# Fitting a minibinder to a universal stress protein

How can one small protein satisfy both the backbone hydrogen-bonding groups of a strand and the mixed oily and charged side chains of nearby helices? That is the problem posed by this site on a universal stress protein from Betaproteobacteria.

Target sequence: MYKRILVAIDDSFMTQRVLAEAASLAKAHGAALCIAHAIDETILARSNVESLAPTPIGEVESQLRTAARAFLEKAAATARAAGIEPELKVVDSEKKHVSDILADTAEAWKADLLILGTHGRRGLERYFVGSVAERVVRRASCSILLVRGE

Starting 70-residue binder: MTPRRQMVAELVRVFGKDVQAVELFPPRENGEVKAVIAKFKDKNGDVVATFDAPPEYDPGIKDETIRLNR

Computed backbone of the complex, before any changes:
């Protein structure tokens, strides 16, 4: 029986389904739920390089974290509607691959189940294996549920 | 009921009618850390979810397909 479920979400089309599955499992198991969102600061830095008037790096980081928290608060509403009060975690890549950060976060939070989606913004793969999901499966020490987005 | 089958039964309940079959697998040569132990399939045979677990959930059973009549 799982007691600590970590769900990793991004801003992809599959987030609602992944959240619904995670919340249902957490309720069924009486488990603690943590919703994590990993940010990649390099994406905003690239946008600033392409601009004529780039934003200072400290302001870019602040904007990224503010957006990530707002996104997590919306995700928390889905869990609360299912009757679960989640922990929320913004996870910084710190130049690591996102898959390594998610696996490390699951280990640090002592998750016994990690839930993530198999589709990112980059593609419309019908099967569970994306580069992030595959790497997390190979690295993590806990059980893993991969959910296909629709 | 084993922990593997308990989780499989729970996931079938959670996915509802979106899942019509479950394929169960024993550990493979890549299972020294993790192994794919269940694939959940829709009515078209497309995989909608995969469950991986630590090796202690895998008692070495043979490949199996469970059809859900729903």
């Amino acid at each position: 029986m799982y007691k600590r479920i970590l769900v990793a979400i991004d801003d992809s089309f599959m987030t609602q389904r992944v959240l619904a599955e995670a919340a249902s499992l957490a309720k069924a198991h009486g488990a603690a739920l943590c919703i994590a969102h990993a940010i990649d600061e390099t994406i905003l830095a690239r946008s600033n390089v392409e601009s004529l008037a780039p934003t200072p790096i400290g302001e870019v980081e602040s904007q990224l974290r503010t957006a990530a928290r707002a996104f997590l608060e919306k995700a928390a509403a889905t869990a609360r509607a299912a009757g679960i009060e989640p922990e929320l975690k913004v996870v910084d890549s710190e130049k690591k691959h996102v898959s390594d950060i998610l696996a490390d976060t699951a280990e640090a939070w002592k998750a016994d189940l990690l839930i993530l989606g198999t589709h990112g913004r980059r593609g419309l793969e019908r099967y569970f294996v994306g580069s992030v999901a595959e790497r997390v499966v190979r690295r993590a020490s806990c059980s893993i549920l991969l959910v296909r987005g629709e | 009921m084993t922990p593997r089958r308990q989780m499989v039964a729970e996931l079938v309940r959670v996915f509802g009618k979106d899942v019509q079959a479950v394929e169960l697998f024993p550990p493979r040569e890549n299972g020294e850390v993790k192994a794919v132990i269940a694939k959940f399939k829709d009515k078209n045979g497309d995989v909608v979810a995969t469950f991986d677990a630590p090796p202690e959930y895998d008692p070495g059973i043979k490949d199996e397909t469970i059809r859900l009549n729903r």

All structures and binding effects here come from computation, not experiment. Each candidate makes replacements in the baseline, the best binder so far, and is compared with it.

## 1. Leu11 to Phe and Thr50 to Leu

Problem: Leu11, in the binder's first helix, rests against target Leu25 and Leu145. Thr50, in its third strand, pairs backbones with target Leu146. Does replacing them with Phe and Leu at least match the baseline?

Solution: No, predicted binding falls short, and no reliable bound structure emerges. Added bulk may crowd the interface, but neither replacement can be blamed alone.

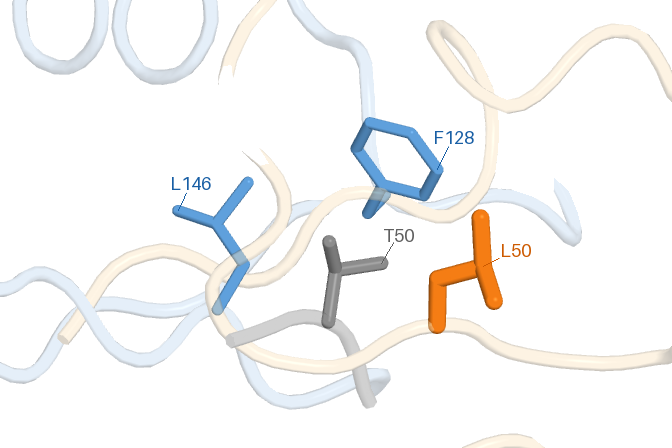
Thr50 to Leu on the baseline pose, with the old side chain gray, the new one orange, and target Phe128 and Leu146 blue. Each close-up shows one of several predicted models, with close polar atoms joined by dashes; the discussion ignores those that don't recur across predictions.

## 2. Gln6 to Trp

Problem: Gln6, in the first helix, grazes target Met1. What is the binding outcome of Gln6 to Trp?

Solution: A predicted reduction. The binder's placement becomes uncertain, perhaps because this margin cannot accommodate a large indole ring.

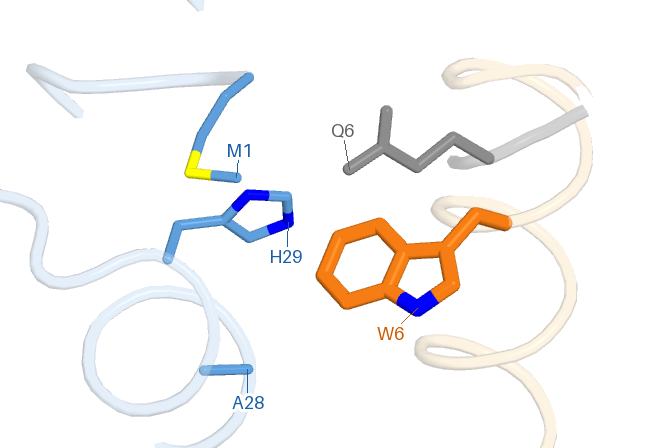
Gln6 to Trp on the baseline pose, with target Met1, Ala28 and His29.

## 3. Pro54 to Phe

Problem: Loop residue Pro54 leans on target Cys142. Would Pro54 to Phe disrupt binding?

Solution: Yes, modelled binding weakens, with no dependable arrangement. Proline restricts the backbone, so it may hold a loop shape that Phe cannot.

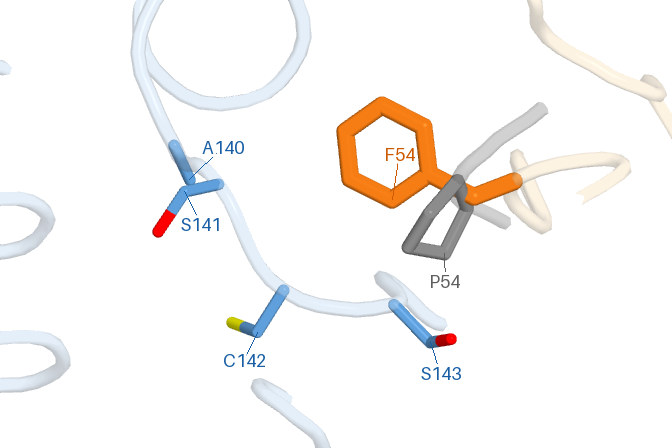
Pro54 to Phe on the baseline pose, with target Ser141 and Cys142.

## 4. Thr50 to Phe

Problem: Thr50 shares a backbone hydrogen bond with target Leu146. What would you expect Thr50 to Phe to do to binding?

Solution: Probably weaken it, and the computed complex is uncertain. Phe has the same backbone groups, which suggests that its ring is awkward beside the paired strands.

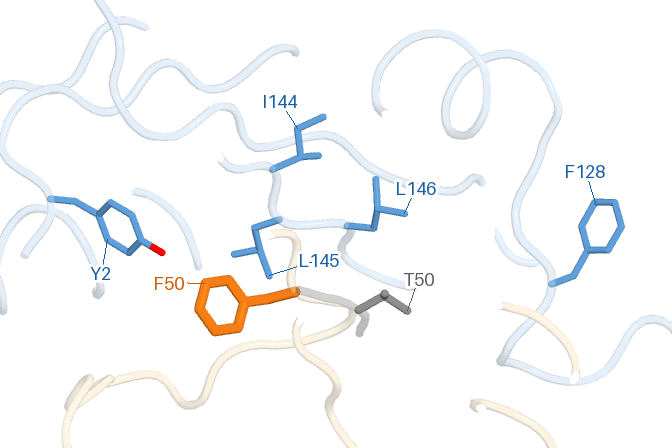
Thr50 to Phe, with target Phe128, Ile144 and Leu146.

## 5. Val47 to Phe

Problem: Val47, in the loop before the third strand, brushes target Arg148. Does Val47 to Phe damage binding?

Solution: It does; predicted binding suffers. No trustworthy pose shows why, though a ring could obstruct the strand's approach.

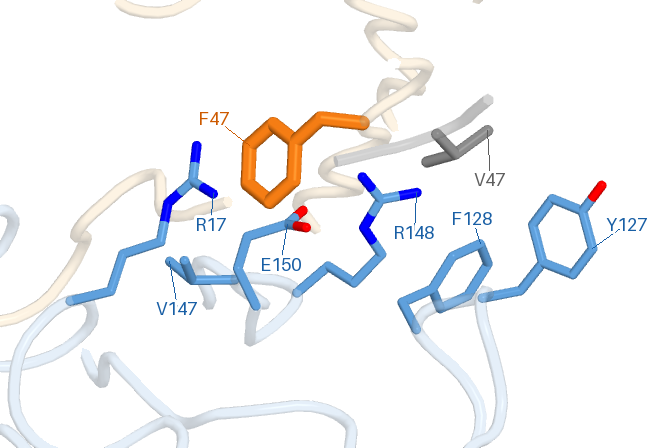
Val47 to Phe on the baseline pose, with target Tyr127, Phe128 and Arg148.

## 6. Lys34 to Phe

Problem: Loop residue Lys34 hydrogen-bonds to the backbone of target Cys142. Does Lys34 to Phe compromise binding?

Solution: Yes, according to the prediction, which leaves the docking unresolved. A plausible cause is that the Phe side chain cannot donate a hydrogen bond.

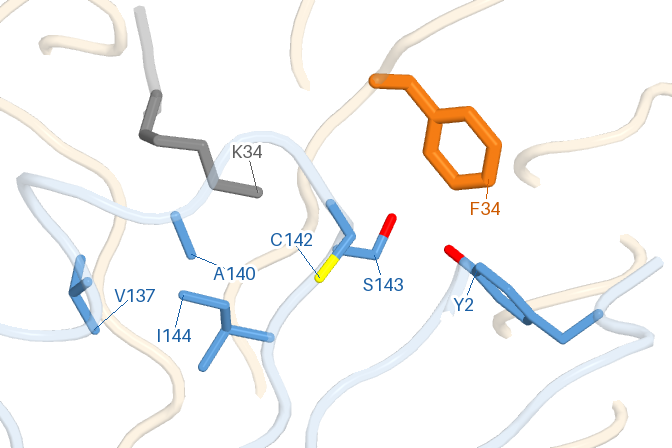
Lys34 to Phe on the baseline pose, with target Val137 and Cys142.

## 7. Ala53 to Leu

Problem: Ala53, in the third strand, makes faint contact with target Ser143. Is the Ala53 to Leu candidate at least as good as the baseline?

Solution: No, it is predicted to fall short and lacks a convincing pose. There may be room here only for a small side chain.

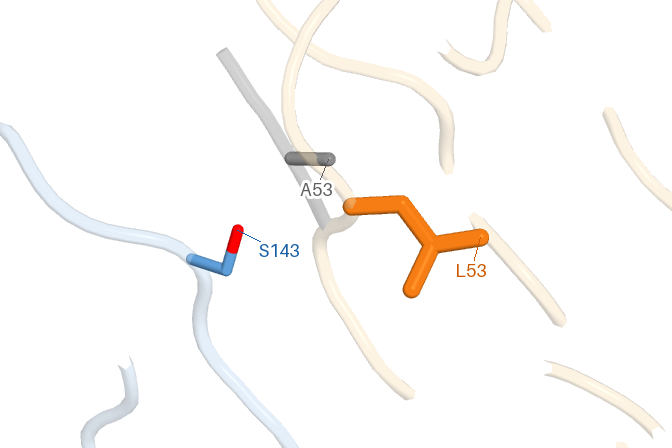
Ala53 to Leu on the baseline pose, with target Ser143.

## 8. Asp18 to Pro

Problem: Loop residue Asp18 forms a salt bridge with target Arg17. What does Asp18 to Pro mean for binding?

Solution: A computed reduction, without a well-defined complex. Proline cannot offer a polar side chain and may also force an unsuitable bend.

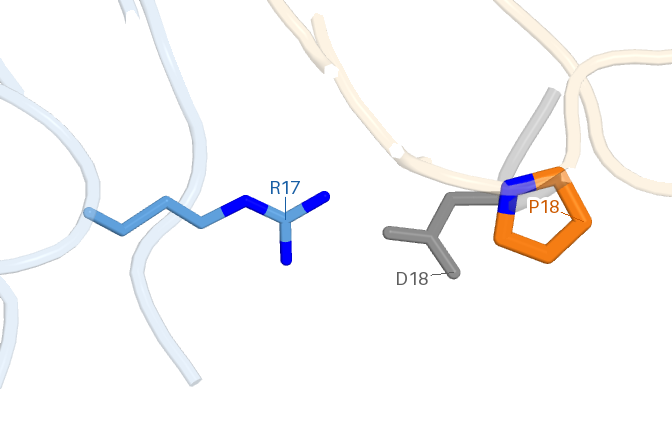
Asp18 to Pro on the baseline pose, with target Arg17.

## 9. Asp18 to Arg and Asp52 to Ile

Problem: Asp18 pairs its charge with target Arg17, while Asp52, in the third strand, pairs backbones with target Ile144. Would replacing them with Arg and Ile disrupt binding?

Solution: No, it greatly enhances predicted binding, and this candidate becomes the baseline. Arg18 lies against target Arg17 despite their like charges, forms a salt bridge with target Glu21, and hydrogen-bonds to the backbone of target Arg148. Ile52 keeps the backbone bond and adds packing against target Ala133 and Val137.

Binder Pro54 trades target Cys142 for Val137, while the first helix loses contacts with target Tyr2 and Ser24. Both the new charge pairing and the covered nonpolar patch plausibly help, but their shares cannot be separated.

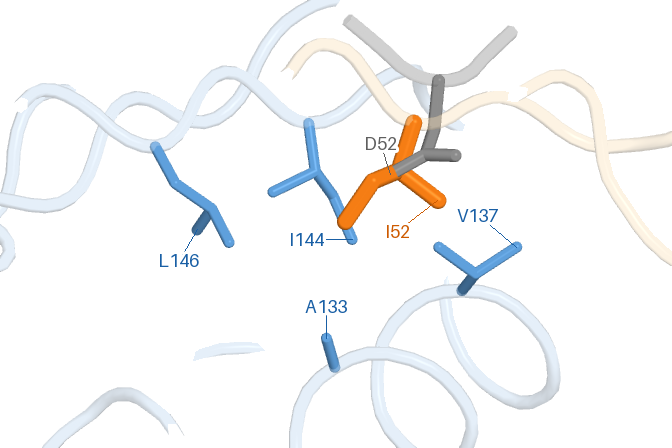
Asp52 to Ile, with target Ala133, Val137 and Ile144.

## 10. Arg18 to Gln and Asp46 to Gln

Problem: Arg18 engages target Arg17, Glu21 and Arg148; loop residue Asp46 skims that same Arg148. What would you expect from Gln at both positions?

Solution: Probably no change in binding, so the baseline stays. Gln18 hydrogen-bonds to target Arg17, and binder Glu10 to target His29. These bonds and the relief of charge repulsion may offset the lost salt bridge.

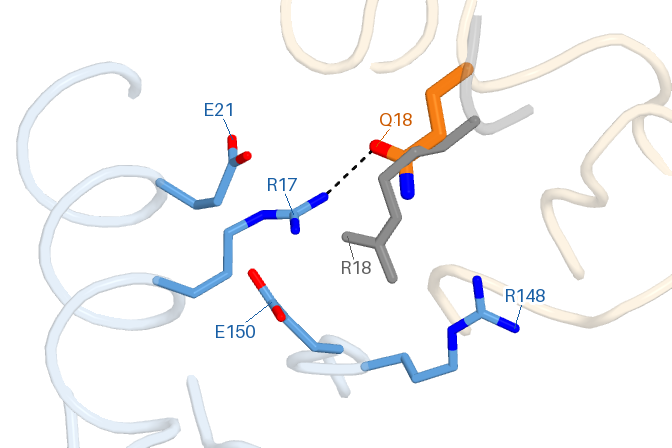
Arg18 to Gln, with target Arg17, Glu21 and Arg148.

## 11. Phe51 to Leu

Problem: Phe51, in the third strand, sits against target Tyr2 and Ser143. Does Phe51 to Leu damage binding?

Solution: It doesn't; predicted binding is stable, and the baseline stands. The binder shifts, and Leu51 meets target Leu145. Binder Met7, Glu10 and Lys34 gain contacts while Phe15, Thr50 and Pro54 lose some, apparently an even trade.

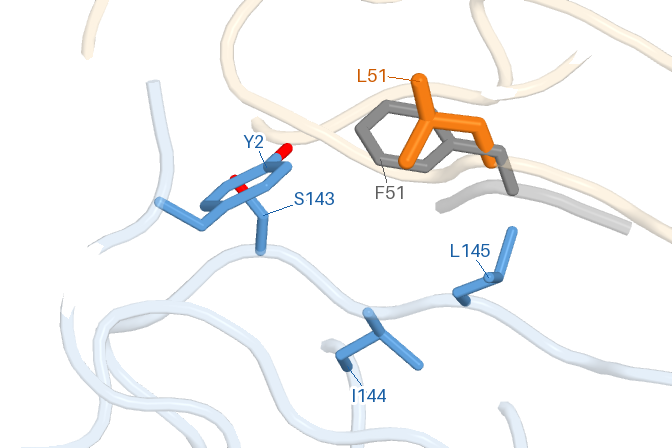
Phe51 to Leu, with target Tyr2, Ser143 and Leu145.

## 12. Leu11 to Ile

Problem: Leu11 nestles against target Leu25 and Leu145. Does Leu11 to Ile compromise binding?

Solution: No, it is predicted to match the baseline, which keeps Leu. Ile11 only just reaches target Leu145, but binder Met7 regains target Tyr2, possibly compensating.

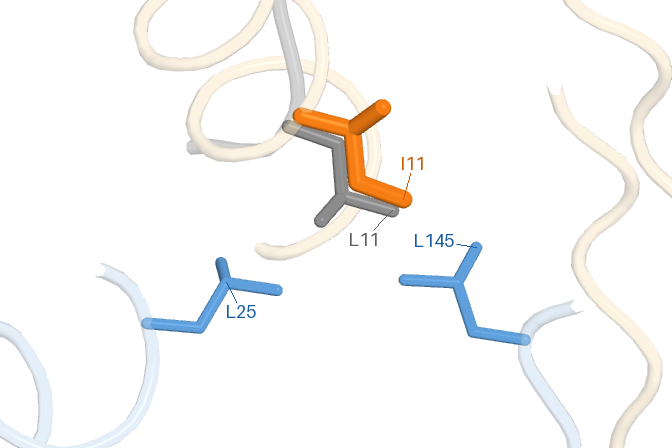
Leu11 to Ile, with target Leu25 and Leu145.

## 13. Glu10 to Thr

Problem: Glu10, in the first helix, lightly touches target Leu25, Ala28 and His29. Does Glu10 to Thr meet the bar set by the baseline?

Solution: Yes, and surpasses it in predicted binding, so Thr10 is carried forward. Its own contacts remain faint. Binder Met7 gains target Tyr2 and Leu25, and binder Val14 gains target Ser24, while binder Phe15, Thr50 and Pro54 lose some packing. A shorter, neutral side chain may let the helix settle closer.

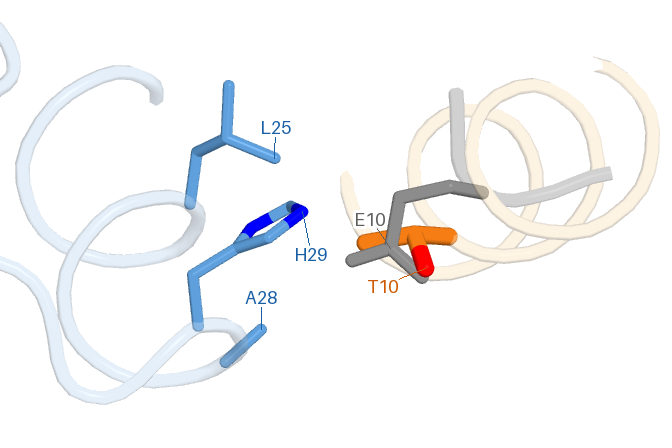
Glu10 to Thr, with target Leu25, Ala28 and His29.

## 14. Arg13 to Tyr

Problem: Arg13, in the first helix, brushes target Ala28. What is the binding outcome of Arg13 to Tyr?

Solution: A modelled reduction. Tyr13 finds no lasting partner. Although binder Thr10 and Ile52 gain contacts, Met7 loses target Tyr2 and Leu25, and Val14 loses target Glu21, suggesting a less well-seated helix.

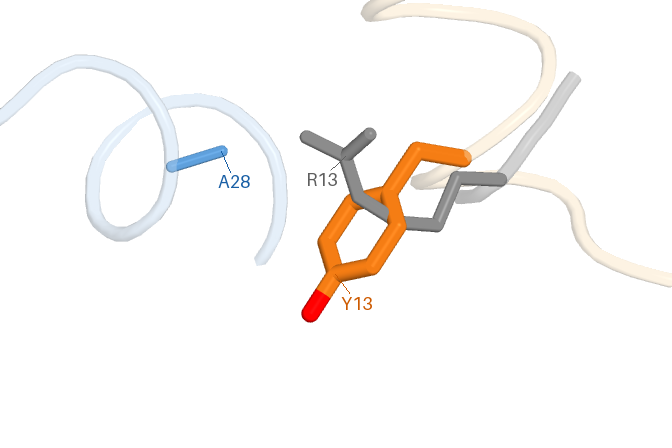
Arg13 to Tyr, with target Ala28.

## 15. Pro3 to Tyr

Problem: Pro3, early in the first helix, has no consistent target contact. Would Pro3 to Tyr disrupt binding?

Solution: Yes, binding is predicted to weaken. Tyr3 merely grazes target Met1 and Tyr2, perhaps too little to repay the loss of proline, which often helps start a helix.

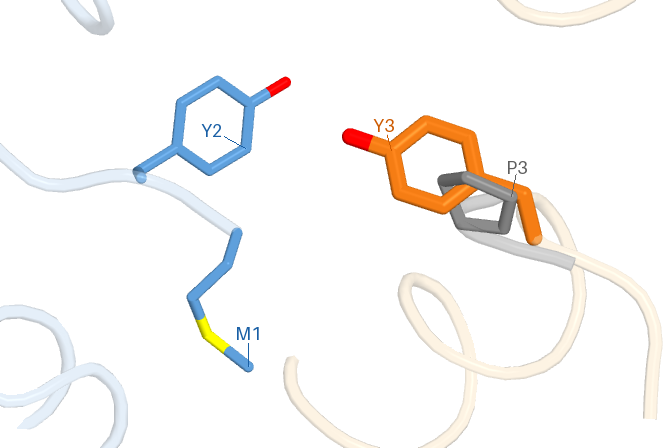
Pro3 to Tyr, with target Met1 and Tyr2.

## 16. Arg4 to Phe

Problem: Arg4, in the same helix, makes no sustained target contact. What, if anything, would you expect Arg4 to Phe to do to binding?

Solution: Probably strengthen it, and Phe4 joins the baseline. It also stays clear of the target, so its own contacts do not explain the predicted gain. Binder Pro3, Val33 and Pro54 pick up target Met1, Ala133 and Val137, respectively, while Ile52 loses target Val137. The effect may act through the binder's own shape.

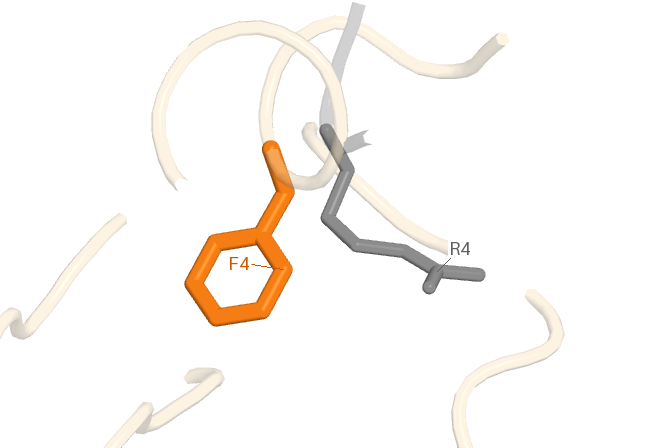
Arg4 to Phe, with no target residue near enough to draw.

## 17. Val33 to Met

Problem: Loop residue Val33 lies against target Gly130, Ala133 and Glu134. Does Val33 to Met harm binding?

Solution: It doesn't; computed binding holds steady, and the baseline keeps Val. Met33 covers target Ala133 and Val137, seemingly an equivalent patch for a nonpolar side chain.

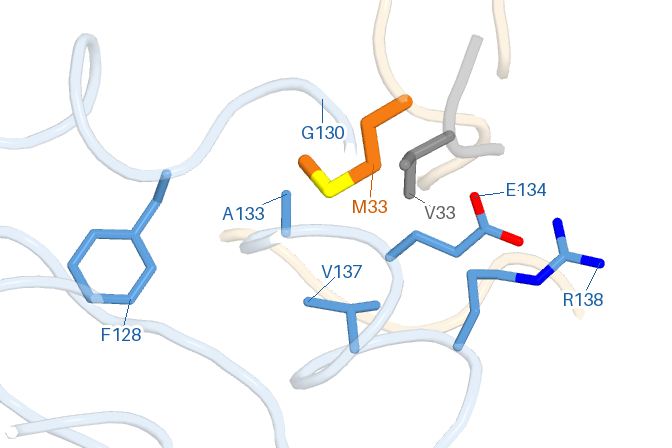
Val33 to Met, with target Gly130, Ala133, Glu134 and Val137.

## 18. Val48 to Ala

Problem: Val48, in the third strand, pairs backbones with target Arg148. Does Val48 to Ala compromise binding?

Solution: No, predicted binding matches the baseline, which stays unchanged. Ala48 preserves the hydrogen bond, and binder Asp42 gains a salt bridge with target Arg148. The backbone may matter more here than valine's branching.

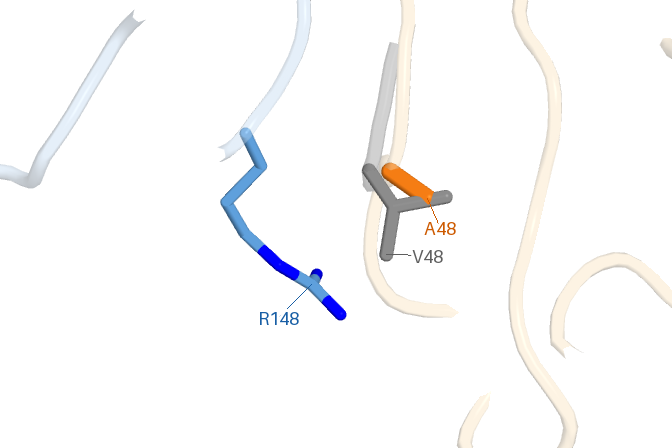
Val48 to Ala, with target Arg148.

## 19. Val48 to Tyr and Thr50 to Val

Problem: Val48 and Thr50 make backbone hydrogen bonds with target Arg148 and Leu146. Does replacing them with Tyr and Val at least equal the baseline?

Solution: No, predicted binding falls far short, with no credible docked structure. Tyrosine's bulk or the loss of threonine's hydroxyl could upset the strand pairing, but neither is tested alone.

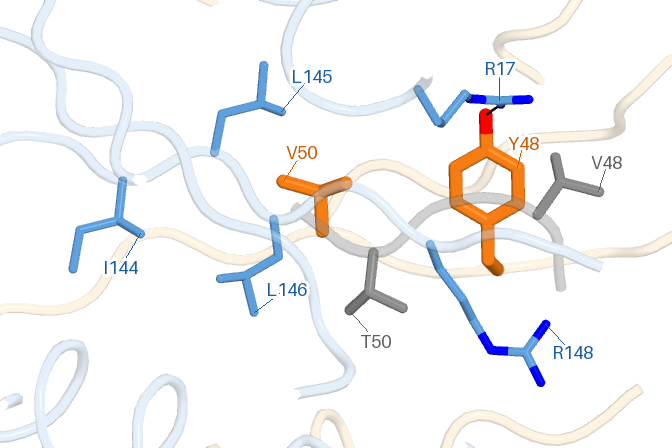
Val48 to Tyr and Thr50 to Val, with target Arg17, Leu146 and Arg148.

## What this target wants

The best design is candidate 16, which carries Arg4 to Phe, Glu10 to Thr, Asp18 to Arg and Asp52 to Ile. It has a confidently modelled interface and is predicted to bind far better than the start.

Final sequence: MTPFRQMVATLVRVFGKRVQAVELFPPRENGEVKAVIAKFKDKNGDVVATFIAPPEYDPGIKDETIRLNR

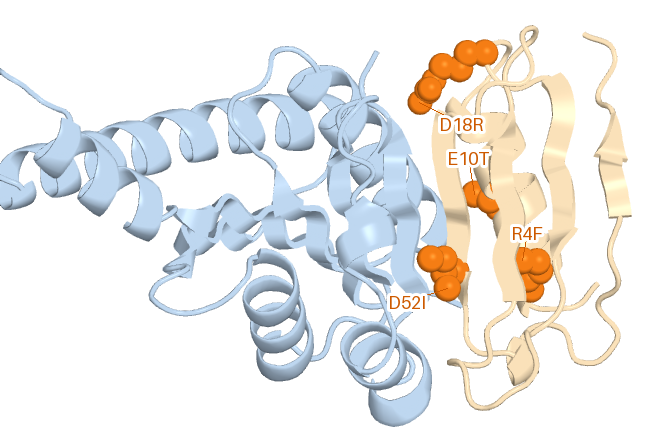
The final complex, with the target pale blue, the binder pale orange, and side chains that differ from the start as orange spheres.

The predictions favor a binder strand whose positions 48, 50 and 52 pair backbones with target Arg148, Leu146 and Ile144. Val or Ala suits 48, Thr suits 50, and Phe or Leu suits 51. Nonpolar Ile52 is favored together with Arg18, which lies near target Arg17 and Glu21; neutral, polar Gln18 does about as well when accompanied by Gln46.

On the binder's helix, they favor nonpolar Met7, Leu11, Val14 and Phe15 over the surface around target Tyr2, Glu21, Leu25 and Leu145, with Ile tolerated at 11. Thr10 and Phe4 appear to help indirectly, and Val or Met at loop position 33 covers target Ala133.

The predictions argue against proline at 18, leucine at 53, and the aromatic replacements tried at 3, 6, 13, 34, 47, 50 and 54. They favor nonpolar side chains that fit around the paired strands over bulk added at the edges of the interface.